# Side-chain changes in an antibody against a bacterial dehydratase

The target is a putative pterin-4-alpha-carbinolamine dehydratase from an unclassified Methyloversatilis. The site is mostly helical and brings together the beginning, middle and end of its sequence. The binder is an antibody Fv.

Target sequence: MDAHELAQQHCTPQKGAHKRLTGDTLTTHLRSVPGWIEMDNHISKDFQFADYAQVVEFVNQVAALAAAEDHHPDIMFGFNRVRVVFTTHSVRGVSINDLICAARIEAMRNL

Starting design: VH: QVQLVQSGAEVKKPGASVKVSCKAFGYDSTNSLMHWVRQAPGQGLEWVGWINPNSGNTNYAQKFQGRVTMTRDTSISTAYMELSRLRSDDTAVYYCARLQIDPELELIWGQGTMVTVSS VL: DIQMTQSPSSVSASVGDRVTIACRASESITTDLNWYQQRPGKAPQLLIYAASTLMSGVPSRFSGSGSGTDFTLTINSLQPEDFATYYCQQGEHRTRTFGGGTKLEIK

Numbering runs sequentially along each chain, and binder residues are marked heavy or light. All structures and binding outcomes here are computed, and none has been checked by experiment.

## Step 1. Light L54E and S56G

Is predicted binding worse after light L54E and S56G than in the starting design?

Result: No, it is about the same, and the starting design stays. Light G56 keeps the backbone hydrogen bond to target H4 but loses serine's side-chain bonds to target H4 and Q8, which therefore seem dispensable. Light position 54 only grazes target H4 either way.

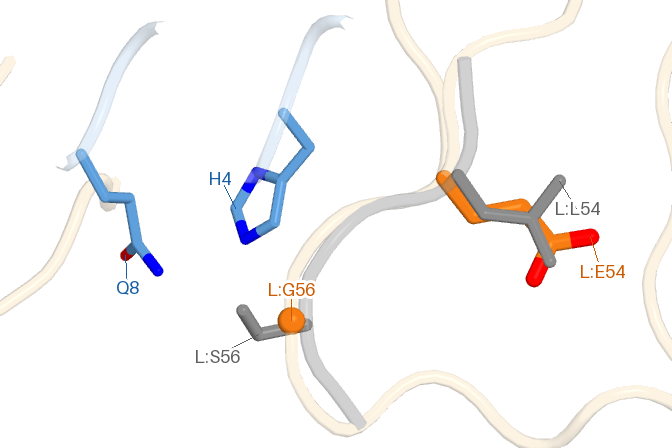
Light S56G and L54E beside target H4 and Q8, with old side chains gray, new ones orange and target residues blue. Here and below, any dashes link polar atoms that lie close in one sampled model; only those that persist from model to model count as bonds in the text.

## Step 2. Heavy L105T

Does heavy L105T gain or lose predicted affinity?

Result: It loses affinity and is dropped. Leucine rests against target H4 and Q8, and its backbone hydrogen-bonds to the latter. Threonine keeps the histidine contact and bonds to the backbone of target A7, which apparently fails to compensate for losing target Q8.

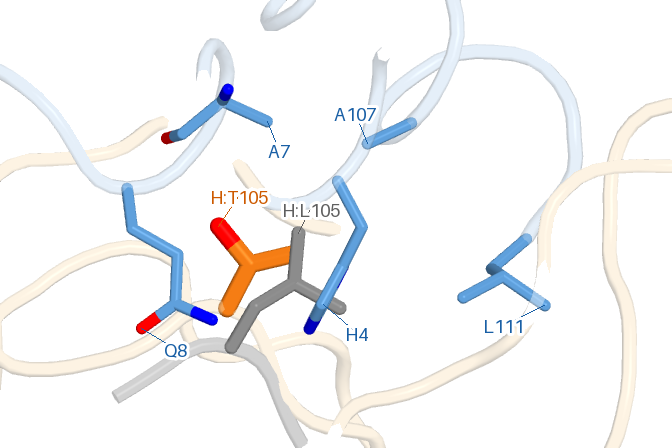
Heavy L105T near target H4, A7 and Q8.

## Step 3. Heavy L99Y and light Y49L

A colleague expects poorer binding with heavy L99Y and light Y49L. Does the prediction agree?

Result: Yes, it is far poorer, and both are dropped. Both original residues lie against target L111, and light Y49 also meets target A107. The variant cannot be placed reliably. The fit around target L111 may be disrupted, but neither change can be singled out.

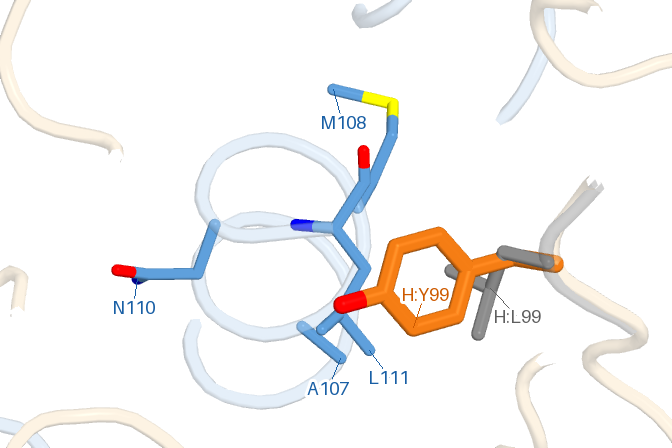
Heavy L99Y, laid onto the earlier pose, near target A107, M108 and L111.

## Step 4. Light N34F

Does light N34F do anything to predicted binding?

Result: Yes, it weakens it greatly and is dropped. Asparagine hydrogen-bonds to the backbone of target N110. The variant has no dependable pose, but phenylalanine's side chain cannot make that bond and may be too bulky.

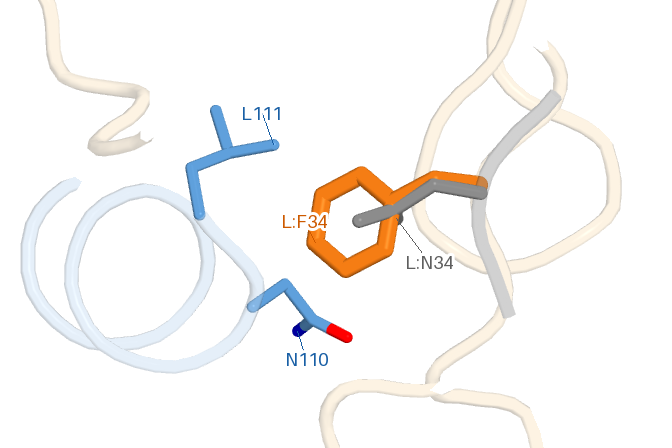
Light N34F, laid onto the earlier pose, beside target N110 and L111.

## Step 5. Heavy L105Y and light R96D

Is predicted binding worse after heavy L105Y and light R96D than in the best design so far?

Result: Yes, far worse, and neither is kept. Heavy L105 originally meets target H4 and Q8, while light R96 hydrogen-bonds to the backbone of target R109 and L111. Aspartate cannot donate those bonds, and tyrosine may crowd its neighbors. Without a reliable pose, the cause remains uncertain.

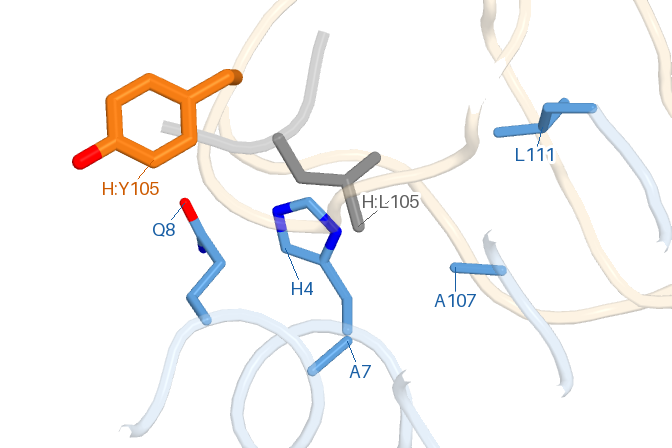
Heavy L105Y, laid onto the earlier pose, near target H4, A7 and Q8.

## Step 6. Light R94F

Does light R94F gain or lose predicted affinity?

Result: It gains a great deal, giving the best design so far. Arginine touches target F49 and Q54 and hydrogen-bonds to target Q61. Phenylalanine gives up that bond but settles against target F49, Q54, E57, F58 and Q61. A nonpolar ring probably suits this partly aromatic patch better than a charge.

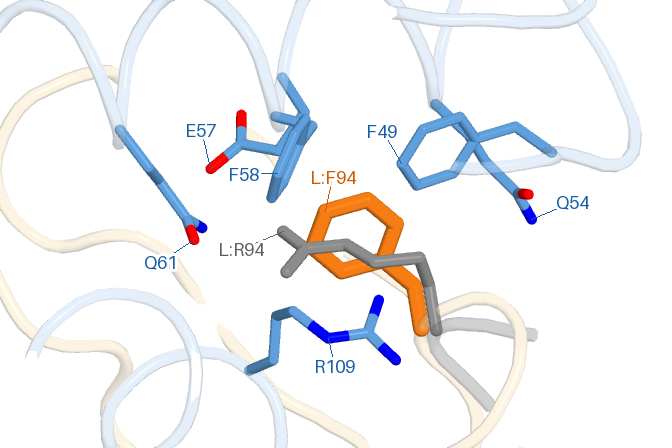
Light R94F among target F49, Q54, E57, F58 and Q61.

## Step 7. Heavy L105I and light F94R

Is a colleague right that heavy L105I with light F94R lowers predicted affinity?

Result: Yes, and the pair is dropped. Heavy I105 preserves leucine's contacts, whereas light R94 loses the ring's packing with target E57, F58 and Q61. The arginine is the likelier cause, though this step does not isolate it.

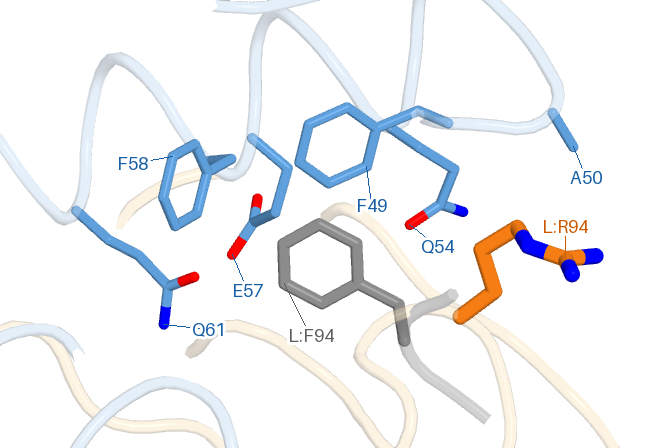
Light F94R near target F49, Q54 and F58.

## Step 8. Heavy I101L

Does heavy I101L affect predicted binding at all?

Result: Yes, it strengthens it and is carried forward. Isoleucine skims target A7 and R104, and leucine skims target R104 and A107, which explains little. The benefit may be indirect: heavy D102 gains a salt bridge to target R104, and heavy N52 gains packing with target E57.

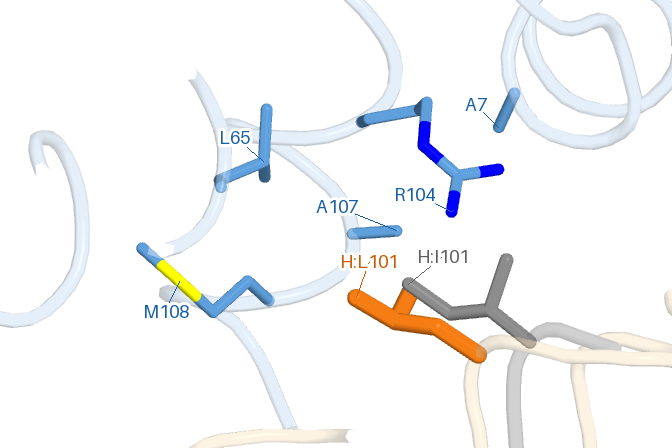
Heavy I101L near target A7, R104 and A107.

## Step 9. Light M55L

Is the binder predicted to be worse after light M55L?

Result: No, it is about the same, and methionine stays. Leucine only brushes target H4, where methionine makes fuller contact, while heavy L101 gains contact with target R104. The methionine's packing seems to matter little.

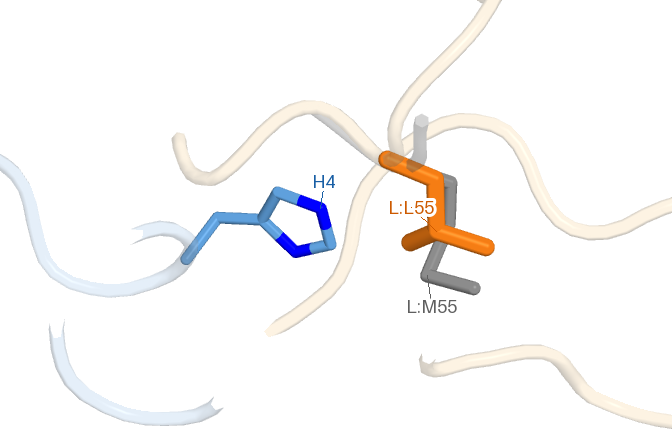
Light M55L beside target H4.

## Step 10. Heavy L105F

Does predicted affinity rise or fall with heavy L105F?

Result: It falls, and leucine stays. The ring touches target H4, A7 and A107 but loses both the packing and the backbone hydrogen bond with target Q8. Threonine loses these too, suggesting that they matter.

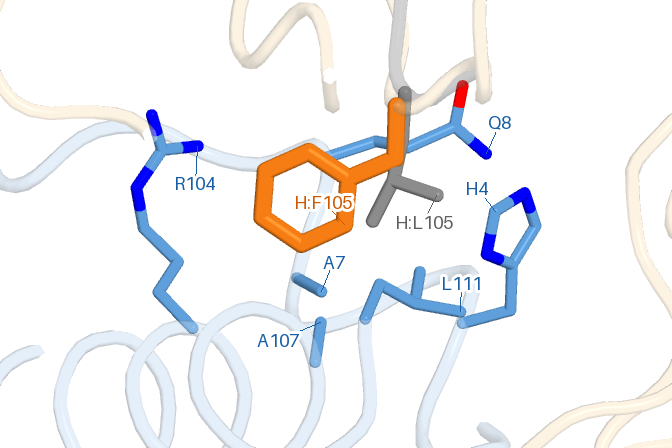
Heavy L105F among target H4, A7, Q8 and A107.

## Step 11. Light N34M and F94L

A colleague thinks light N34M with F94L weakens binding. Is that the prediction?

Result: Yes, by a wide margin, and both are dropped. Methionine lies against target N110 and L111 without asparagine's hydrogen bond. Leucine still reaches target F49, E57 and F58 but loses target Q54. Either loss, or both, could be responsible.

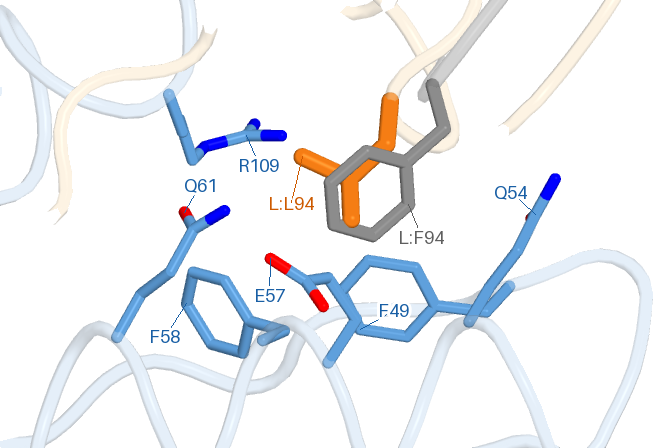
Light F94L near target F49, Q54, E57 and F58.

## Step 12. Heavy D102G and E104V, light M55Q

Do heavy D102G, heavy E104V and light M55Q do anything to predicted binding?

Result: Not really, and none is kept. Glycine loses aspartate's hydrogen bond to target H10 and salt bridge to target R104. Heavy position 104 still hardly reaches target Q8, and light Q55 replaces packing with a hydrogen bond to target H4. The aspartate's bonds may add little, or the other changes may offset their loss.

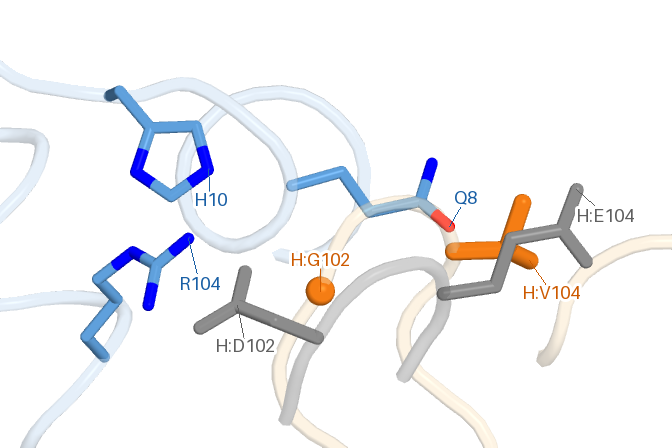
Heavy D102G and E104V near target Q8, H10 and R104.

## Step 13. Heavy L105I

Is predicted binding worse after heavy L105I alone?

Result: No, it is comparable, and leucine stays. Isoleucine keeps the contacts with target H4 and Q8, including the backbone hydrogen bond, and also touches target A7. This points to light F94R as the cause in step 7.

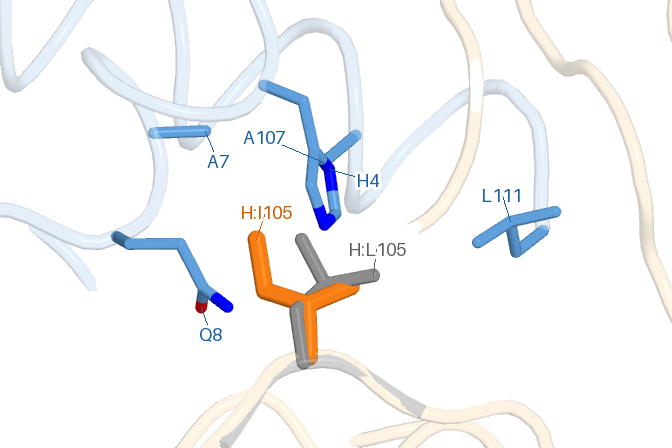
Heavy L105I beside target H4, A7 and Q8.

## Step 14. Heavy D28T, light G91A and E92N

Does the variant with heavy D28T, light G91A and light E92N gain or lose predicted affinity?

Result: It gains, and all three are carried forward. Light A91 rests against target N110, which glycine scarcely reaches. Light N92 loses glutamate's faint contact with target R109, and heavy position 28 has no lasting contact either way. Alanine may fill a gap, but its share cannot be separated.

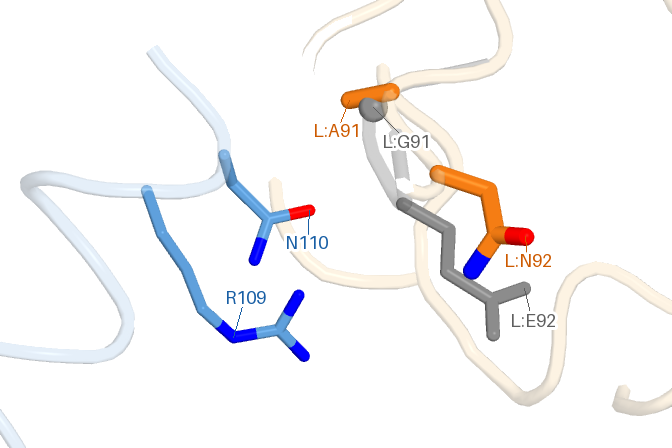
Light G91A and E92N beside target R109 and N110.

## Step 15. Light F94R

Is light F94R alone predicted to bind more poorly than the best design so far, as a colleague suspects?

Result: Yes, much more poorly, and phenylalanine stays. Arginine gains a salt bridge to target D51 and a backbone hydrogen bond to target Q54, but leaves target F49, E57, F58 and Q61. The polar bonds apparently cannot replace the ring's packing.

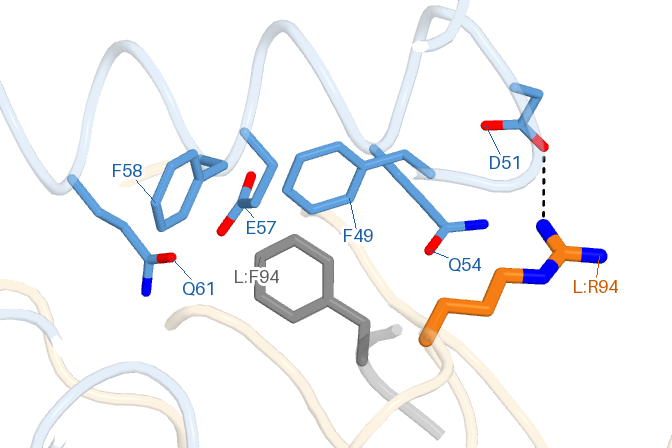
Light F94R near target F49, D51, Q54 and F58.

## Step 16. Light L54F and A91S

Do light L54F and A91S alter predicted binding at all?

Result: Yes, they strengthen it, and both are kept. Serine retains alanine's packing with target N110 and adds hydrogen bonds to that residue's backbone and side chain. Light position 54 still only grazes target H4, so the hydroxyl is the likelier contributor, though it is not tested alone.

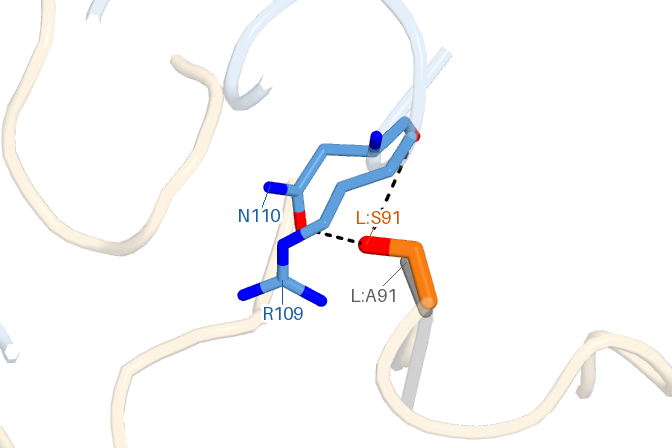
Light A91S beside target R109 and N110.

## Step 17. Light Y49N and F54E

Is predicted binding worse after light Y49N and F54E?

Result: Yes, far worse, and both are dropped. Asparagine hydrogen-bonds to target H4 and the backbone of target N110 but gives up tyrosine's packing with target A107 and L111. Heavy L105 also loses its bond to target Q8. Light E54 makes little contact and is tolerated in step 1, so losing the tyrosine probably matters more.

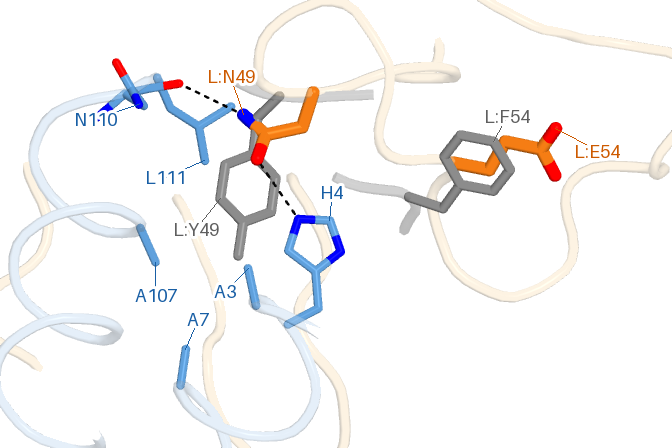
Light Y49N and F54E near target H4, A107, N110 and L111.

## The best design and what the predictions favor

The best design overall comes from step 16 and is predicted to bind far better than the start, with a confidently modelled interface. It carries heavy D28T and I101L, and light L54F, G91S, E92N and R94F.

Final design: VH: QVQLVQSGAEVKKPGASVKVSCKAFGYTSTNSLMHWVRQAPGQGLEWVGWINPNSGNTNYAQKFQGRVTMTRDTSISTAYMELSRLRSDDTAVYYCARLQLDPELELIWGQGTMVTVSS VL: DIQMTQSPSSVSASVGDRVTIACRASESITTDLNWYQQRPGKAPQLLIYAASTFMSGVPSRFSGSGSGTDFTLTINSLQPEDFATYYCQQSNHFTRTFGGGTKLEIK

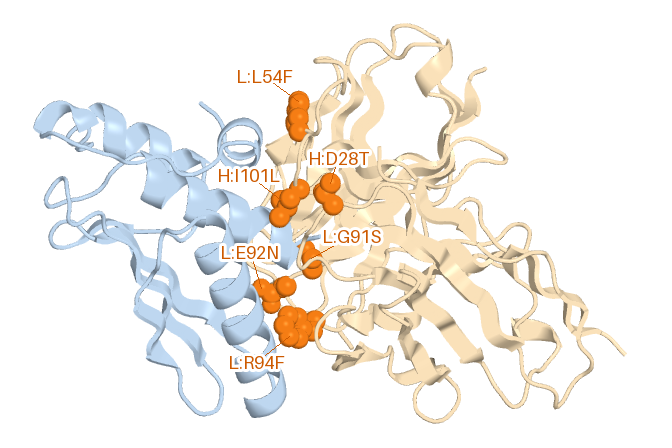
The final complex, with the target pale blue, the binder pale orange and side chains that differ from the start as orange spheres.

The predictions most clearly favor phenylalanine at light 94, against target F49 and F58. Around target N110, they favor compact hydrogen-bonding side chains: asparagine at light 34 and probably serine at light 91. Heavy 105 does best with leucine or isoleucine, which preserve contact with target Q8, and heavy 101 with leucine. Light Y49, heavy L99 and light R96 surround target L111 and seem worth keeping, although that evidence comes from paired changes. Light 55 and 56 appear more tolerant.

The predictions argue against arginine at light 94, bulky nonpolar residues at light 34, and threonine or phenylalanine at heavy 105. They also suggest avoiding trades of aromatic packing for extra polar bonds.